Side-chain edits in a minibinder against a DUF2833 protein

The target was a DUF2833 domain-containing protein from Acetobacteraceae, and the binder was a helical miniprotein of 94 residues.

Target sequence: MLSYRSVVPQDAALIAPLLRRSDHLEVLRSGQGDVAGALRRSVEQSAHGMAGLFYDESGPVALFGVAPRLDVGIPWLVGTPALERHQKAFLRETRFWVRHWQQRYPLLMNHVDASYCQAIRWLSWLGFQIEPPQPTGLNGALFCRFTMERGPSCA

Starting binder: MTILEAVKEIADDKGSKEGLVKILKDILKDYLDFEDFKDFIGEAEEEDEDFGFPSIAAYQLIVQVLEDPEVKSLFTEEEIERLERTKEAYEKKQ

Here is the predicted structure of the unmutated complex.
Amino acid sequence: MLSYRSVVPQDAALIAPLLRRSDHLEVLRSGQGDVAGALRRSVEQSAHGMAGLFYDESGPVALFGVAPRLDVGIPWLVGTPALERHQKAFLRETRFWVRHWQQRYPLLMNHVDASYCQAIRWLSWLGFQIEPPQPTGLNGALFCRFTMERGPSCA
Amino acid sequence: MTILEAVKEIADDKGSKEGLVKILKDILKDYLDFEDFKDFIGEAEEEDEDFGFPSIAAYQLIVQVLEDPEVKSLFTEEEIERLERTKEAYEKKQ
Repeated sequence: MLSYRSVVPQDAALIAPLLRRSDHLEVLRSGQGDVAGALRRSVEQSAHGMAGLFYDESGPVALFGVAPRLDVGIPWLVGTPALERHQKAFLRETRFWVRHWQQRYPLLMNHVDASYCQAIRWLSWLGFQIEPPQPTGLNGALFCRFTMERGPSCA
Repeated sequence: MTILEAVKEIADDKGSKEGLVKILKDILKDYLDFEDFKDFIGEAEEEDEDFGFPSIAAYQLIVQVLEDPEVKSLFTEEEIERLERTKEAYEKKQ
């Protein structure tokens, strides 16, 4: 059964060796340094109360949050292979969190590895606009900028 | 801090009580309008005990709203009924 709790500092080190291959590769291709370090920075930079861990009886399932950059929210998420057991619940949980984040950050923006088809489909389902791939990653790896913007009526 | 407390801080920054109920209804939209939720998740044909039930975070927020008389009063009787049914459905499955 999928469970949730607020993130603690050691969760980055806990989940980093457990990442599914596609998330591991995406972090490396983004050029953010080693995986554990990139996740630690993401956790540290995330807004209080807006980051967490999904887990089940087998351990970590996903680590996620949103890091502010001025008025923009930078959402991030990494998962373990255990996510495959919770696909429907995971969609429901992430839709809640995206809606919650947008109350604070009318613009959400980040980048996704252009070859990561499952993540792109998930982001599209959540309502993100996915921009064409650009060679912005390490050694020219292709990434798609994705955005979600609430209009002034959301303020 | 609770999810409701975090939402209240967002509403306070906007300076209006009407902002609070609007934010809460936006976040909880699927549980105030059940048919929108079904359309939104696409067509997993599997019978699934999670179908139509809140997320864990949504459940926590619903409970917090229902336990706060001042916040609860911002919703209509029909809306409260829907939130109570959603809460009960989640608890029955646990």

The site lay along a target helix bearing the aromatic Phe96 and Trp97, the acidic Glu93, the polar His100 and Gln103, and several arginines. A strand carrying Tyr4 and a loop carrying Arg150 bordered it. None of these binders was made or assayed, so all structures and binding effects are predictions. Each mutant was built from, and compared with, the best binder so far, called the template.

The first mutant, I10A, shortened an isoleucine in binder helix 1 that rested against target Gln103 and Arg104. It was a far poorer predicted binder and could not be placed reliably on the target. The isoleucine probably covered the hydrocarbon stems of these two polar side chains, which an alanine methyl would struggle to reach.

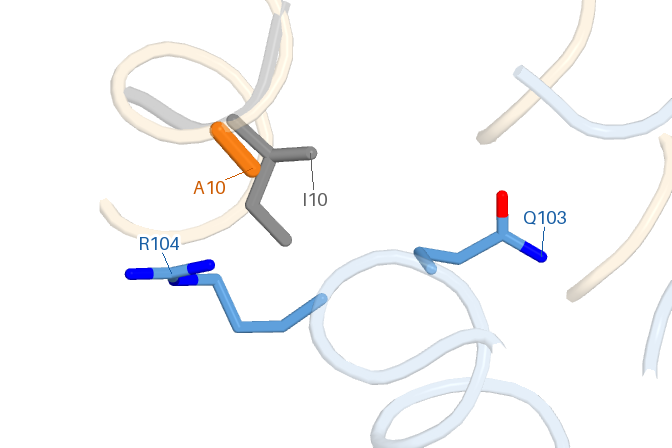
I10A is overlaid on the template's pose, with the old side chain gray, the new one orange, and target Gln103 and Arg104 blue. Dashes in these pictures mark polar contacts in a single prediction; the discussion ignores those that don't recur across predictions.

K14S+D50P replaced a helix 1 lysine that grazed target Gln103 and a loop aspartate with no lasting contact. By the score, little changed, and the template stayed. Ser14 lost touch with the target, while the Pro50 backbone hydrogen-bonded to target Arg92 and binder Ile3 met target Trp97. These added contacts brought no evident net gain.

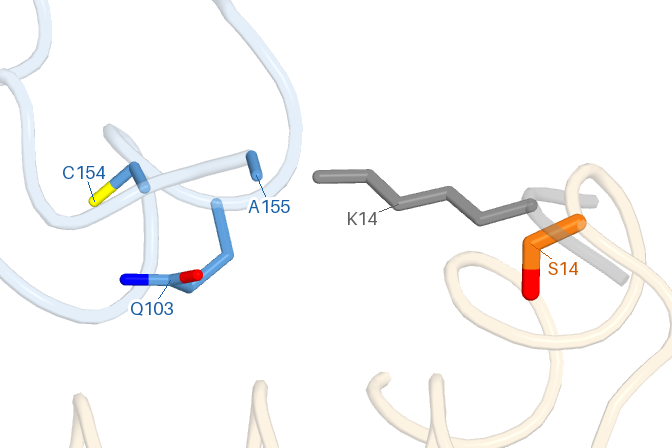
K14S is shown with target Gln103, Cys154 and Ala155.

In helix 5, K72R altered a lysine that did not engage the target. The mutant was level with the template by the score and was set aside. Arg72 made no steady contact either, which fits a neutral result, although elsewhere binder Asp13 gained a salt bridge to target Arg104.

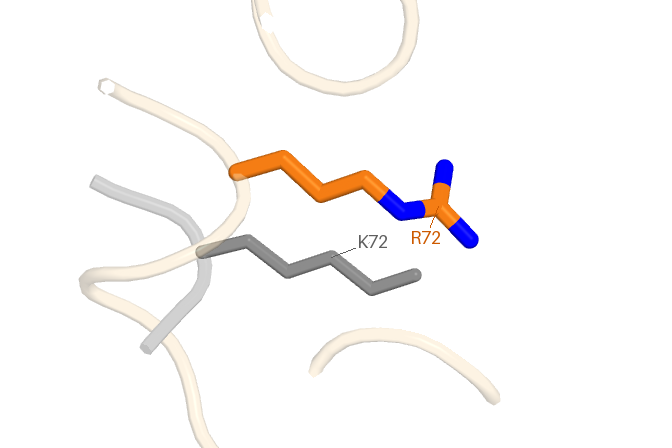
K72R is shown with no target residue near enough to draw.

A57S added a hydroxyl to a helix 4 alanine lying against target Phe96 and Trp97. This was a far better predicted binder and became the template. Ser57 kept both aromatic contacts, hydrogen-bonded to target Glu93 and Trp97, and also bonded to Glu93 through its backbone. Binder Met1, Ile3 and Ala6 gained contacts with target His48, Trp97 and Gly49, respectively. Serine probably suited this spot because it is small and its hydroxyl can both donate a hydrogen bond to a carboxylate and accept one from an indole NH.

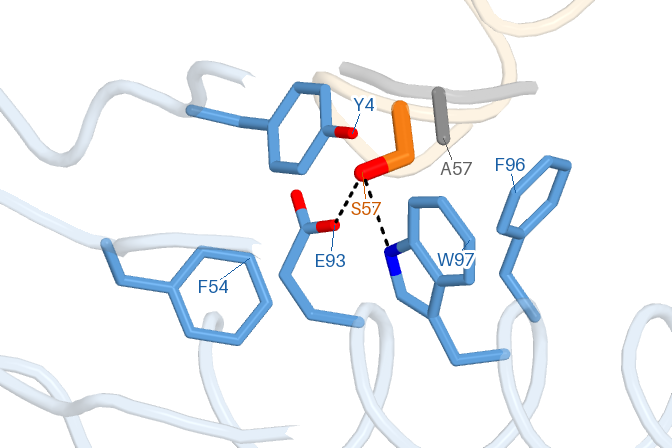
A57S is shown among target Tyr4, Phe54, Glu93, Phe96 and Trp97.

I27V+Q60E trimmed a helix 2 isoleucine that touched target Phe96, His100 and Gln103, and put a charge on a helix 4 glutamine lying against target Tyr4. Inferior by the score, the pair was dropped. Val27 no longer reached His100, and Glu60 only brushed Tyr4. Either loss may have mattered, since the edits were not tried separately.

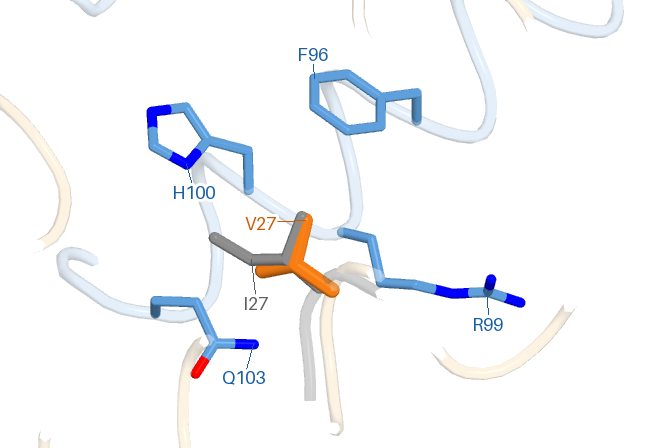
I27V is shown with target Phe96, Arg99, His100 and Gln103.

I27D put an acid in place of the same isoleucine, facing target Phe96, His100 and Gln103. Predicted binding was about the same, and the template kept Ile27. Asp27 gave up Phe96 but stayed against His100 and hydrogen-bonded to both His100 and Gln103. Polar bonds apparently made up for the lost hydrophobic contact.

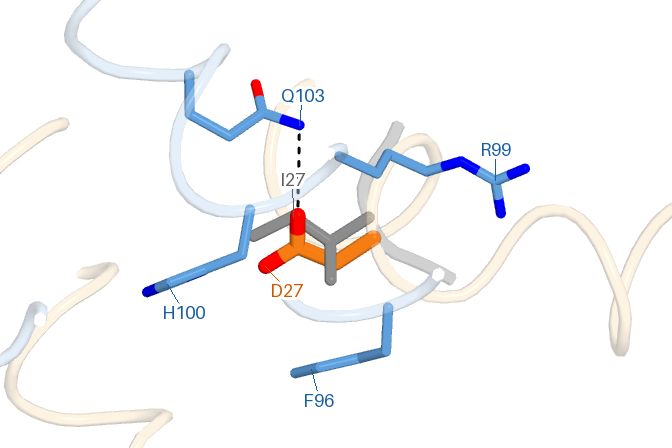
I27D appears beside target Phe96, Arg99, His100 and Gln103.

V7M+D26N+F51A+F53M changed a helix 1 valine that skimmed target His100, a helix 2 aspartate paired with target Arg150, and two loop phenylalanines that brushed target Arg92. The result was a poorer predicted binder, which was not kept. Met7 settled against His100, Asn26 traded the salt bridge for a hydrogen bond to target Gln103, Ala51 lost contact, and Met53 remained marginal. Losing the ion pair was a plausible cost, but no edit could be singled out.

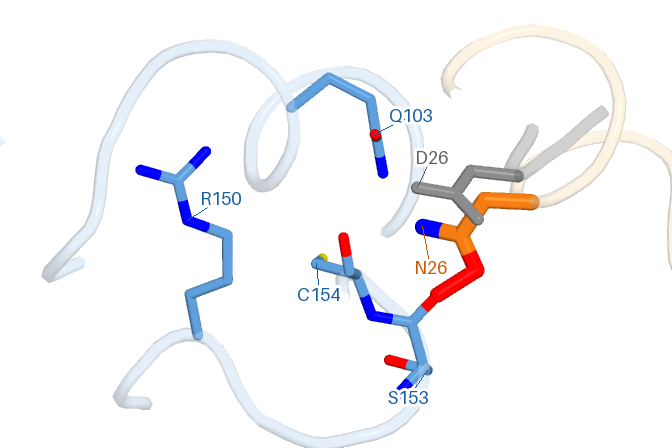
D26N is shown with target Gln103, Arg150, Ser153 and Cys154.

K14R exchanged the helix 1 lysine at the edge of target Gln103 for another basic residue. The mutant was neither superior nor inferior by the score, so the lysine stayed. Arg14 formed a hydrogen bond to the Gln103 backbone, but such a peripheral bond may gain little over bonding to water.

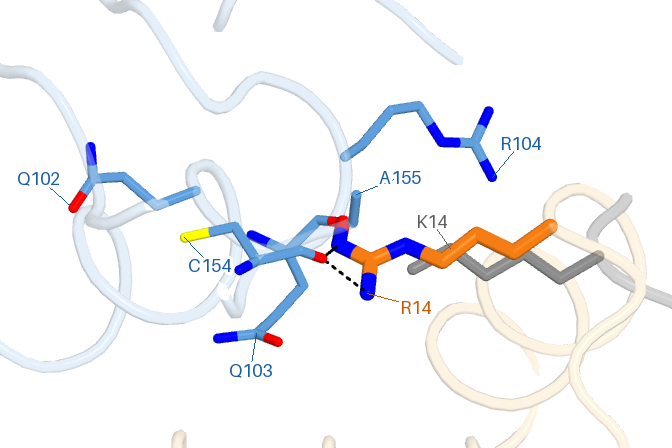
K14R is shown near target Gln102, Gln103, Arg104, Cys154 and Ala155.

With I27M, a flexible, unbranched side chain replaced the isoleucine against target Phe96, His100 and Gln103. This gave a comparable predicted binder and left the template unchanged. Methionine touched the same residues, suggesting that the exact shape of isoleucine was not required.

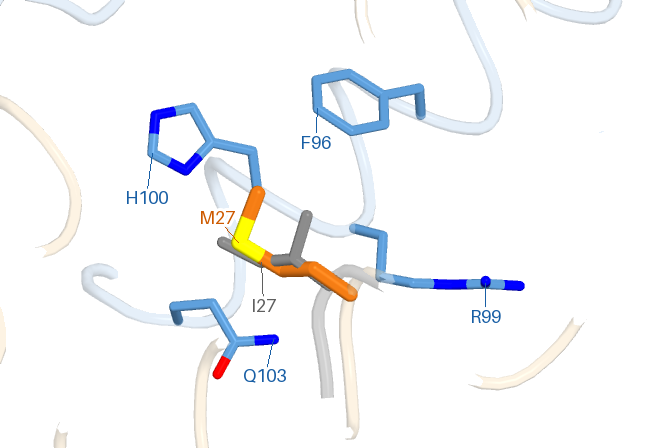
I27M is drawn with target Phe96, Arg99, His100 and Gln103.

F53H substituted a smaller, polar ring for a loop phenylalanine in light contact with target Arg92. The score hardly distinguished it from the template, and it was not adopted. His53 hydrogen-bonded to Arg92 through its own backbone, an interaction that needs no particular side chain.

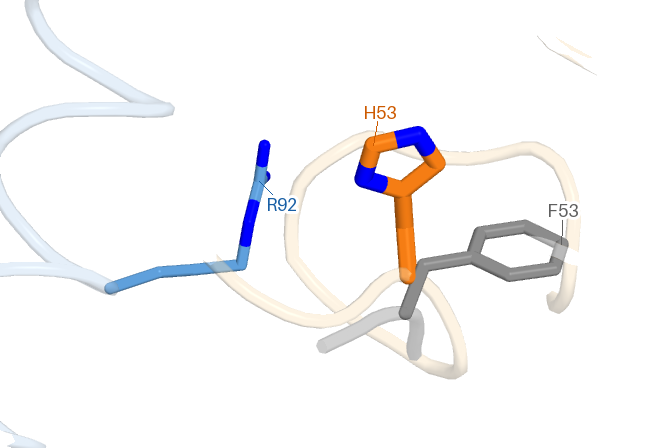
F53H is shown next to target Arg92.

I27K introduced a positive charge where the helix 2 isoleucine met target Phe96, His100 and Gln103. The mutant was far inferior by the score and was discarded, with no dependable model of its complex. Because aspartate and the similarly long methionine had been tolerated, the likely cause was the sign of the charge, placed close to target Arg99.

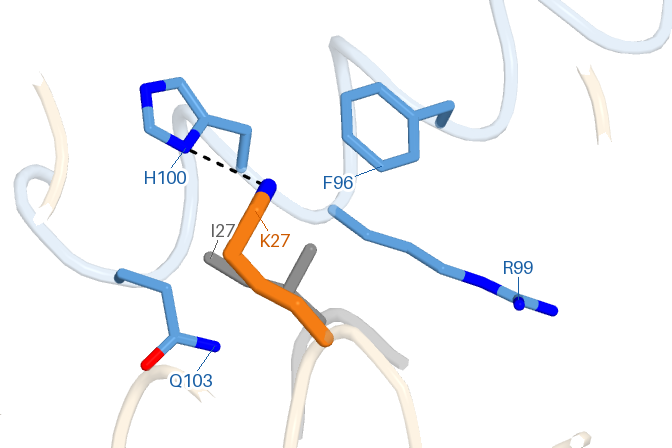
I27K is shown alongside target Phe96, Arg99, His100 and Gln103.

In helix 4, S57A+Q60N removed the hydroxyl bonded to target Glu93 and Trp97 and shortened the glutamine against target Tyr4. A far poorer predicted binder resulted, and the template stood. Ala57 retained the backbone bond and aromatic contacts but not the side-chain hydrogen bonds, and Asn60 scarcely reached Tyr4. Binder Ala6, Ile10 and Asp26 also parted from target Gly49, Met50 and Arg150, respectively. Given the effect of A57S alone, the missing hydroxyl probably explained much of the decline, though Q60N may have contributed.

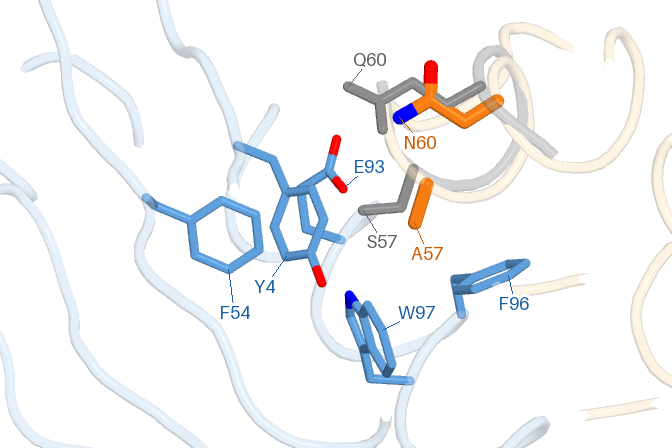
S57A+Q60N is shown with target Tyr4, Phe54, Glu93, Phe96 and Trp97.

F51V+P54L+S55Y+I56V altered the approach to helix 4. Binder loop residues Phe51 and Pro54 had grazed target Arg92, Ser55 had lain against target Arg92 and Glu93, and Ile56, in the helix, had touched Glu93 and bonded to it through the backbone. The combination was inferior by the score and went no further. Val51 brushed target Lys88 and Arg92, Leu54 lost contact, and Tyr55 additionally reached target Phe96. Val56 kept the backbone bond but leaned on target Ser3 and Tyr4. These contacts did not clearly explain the decline, though removing proline may have loosened the loop.

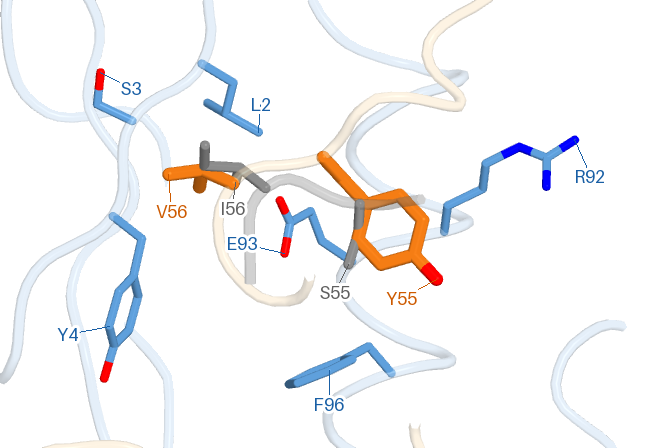
S55Y and I56V are shown with target Leu2, Ser3, Tyr4, Arg92, Glu93 and Phe96.

I3R+D26F+F51Y+A58D placed charges at binder Ile3, which lay in helix 1 against target Tyr4, Phe96 and Trp97, and at Ala58, which met Phe96 from helix 4. It also replaced the aspartate paired with target Arg150 and a loop phenylalanine near target Arg92. This mutant was a far poorer predicted binder and was rejected, with no trustworthy placement on the target. Burying charges against the aromatic patch was probably costly, as losing the salt bridge may have been, but their shares were unknown.

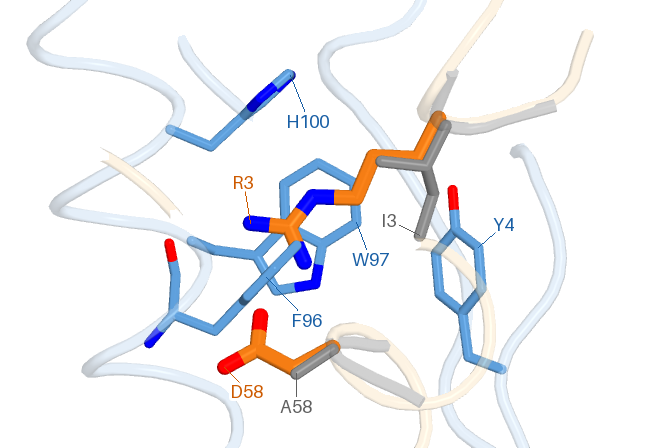
I3R and A58D are overlaid on the template's pose with target Tyr4, Phe96, Trp97 and His100.

A6S+I56V changed a helix 1 alanine resting on target Gly49 and the helix 4 isoleucine at target Glu93. The mutant proved superior by the score, and both edits entered the template. Ser6 stayed against Gly49 and hydrogen-bonded to its backbone and to target His100. Val56 again kept its backbone bond to Glu93 while touching target Ser3 and Tyr4. A small hydroxyl finding nearby partners recalled A57S, but the valine could also have helped.

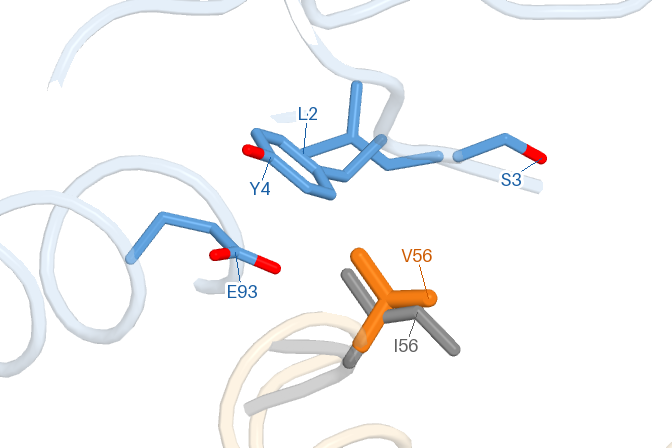
I56V is shown with target Leu2, Ser3, Tyr4 and Glu93.

D13E+G19A+K22S+I27L lengthened the helix 1 aspartate paired with target Arg104. In helix 2, it replaced a glycine and a lysine that had no steady contacts, along with the isoleucine against target Phe96, His100 and Gln103. It was a better predicted binder, and all four edits were kept. Glu13 preserved the salt bridge, Ala19 stayed out of contact, Ser22 grazed target Cys154, and Leu27 lay against target Arg99 and His100. Binder Glu9 gained a salt bridge to Arg104, and binder Phe40 met target Arg95. Fuller charge pairing or a helix steadied by alanine might account for the gain, but no edit was isolated.

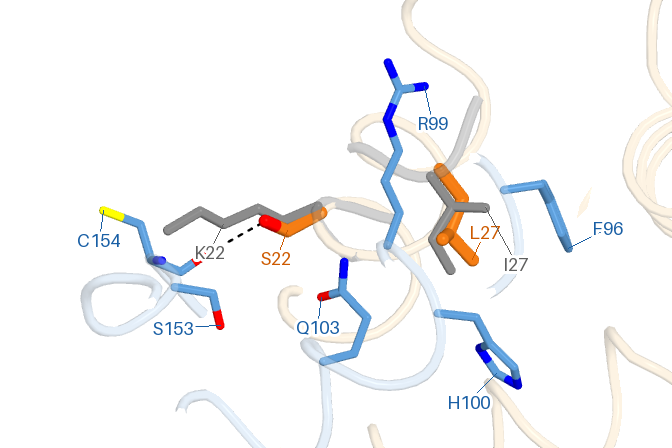
K22S and I27L are shown with target Phe96, Arg99, His100, Gln103, Ser153 and Cys154.

That mutant was the best overall. It carried A6S+D13E+G19A+K22S+I27L+I56V+A57S and was a far better predicted binder than the starting design, with a confidently modelled interface.

Final binder: MTILESVKEIADEKGSKEALVSILKDLLKDYLDFEDFKDFIGEAEEEDEDFGFPSVSAYQLIVQVLEDPEVKSLFTEEEIERLERTKEAYEKKQ

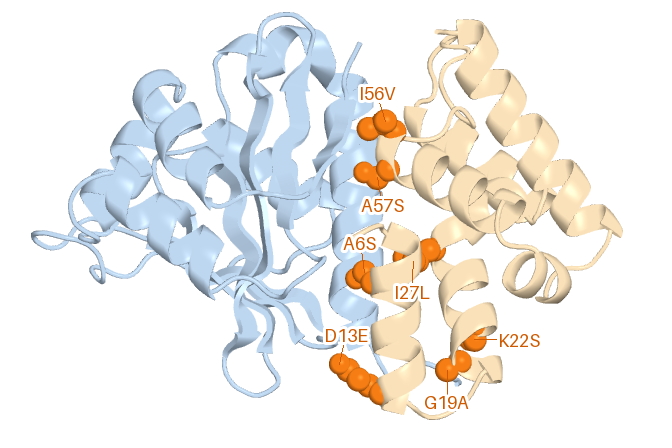
The whole final complex is shown with the target pale blue, the binder pale orange, and side chains that differ from the start as orange spheres.

The predictions favored a binder that covered the target's aromatic patch while satisfying the polar groups around it. The clearest gain came from serine at binder position 57, small enough to fit against target Phe96 and Trp97 and able to bond to Glu93 and Trp97. Nonpolar binder residues Ile3, Ala58 and Leu61 covered the same patch, and position 10 appeared to need more hydrophobic bulk than alanine offered. Binder Ser6 and Val56 were favored as a pair. Gln60, bonded to the backbone of target Tyr4 in the final model, seemed worth retaining, although it was never edited alone.

Around this core, the favored design met the target's basic residues with acids: binder Glu9 and Glu13 at Arg104, Asp26 at Arg150, Asp30 at Arg99, and Asp48 at Lys88. Binder position 27 accepted isoleucine, methionine, aspartate and, among other edits, leucine, while single edits at 14, 53 and 72 made little difference. The predictions argued most directly against lysine at 27 and alanine at 10 or 57. Less certainly, because the evidence came from combined edits, they argued against losing the acid at 26 or placing charges on the aromatic patch from positions 3 and 58.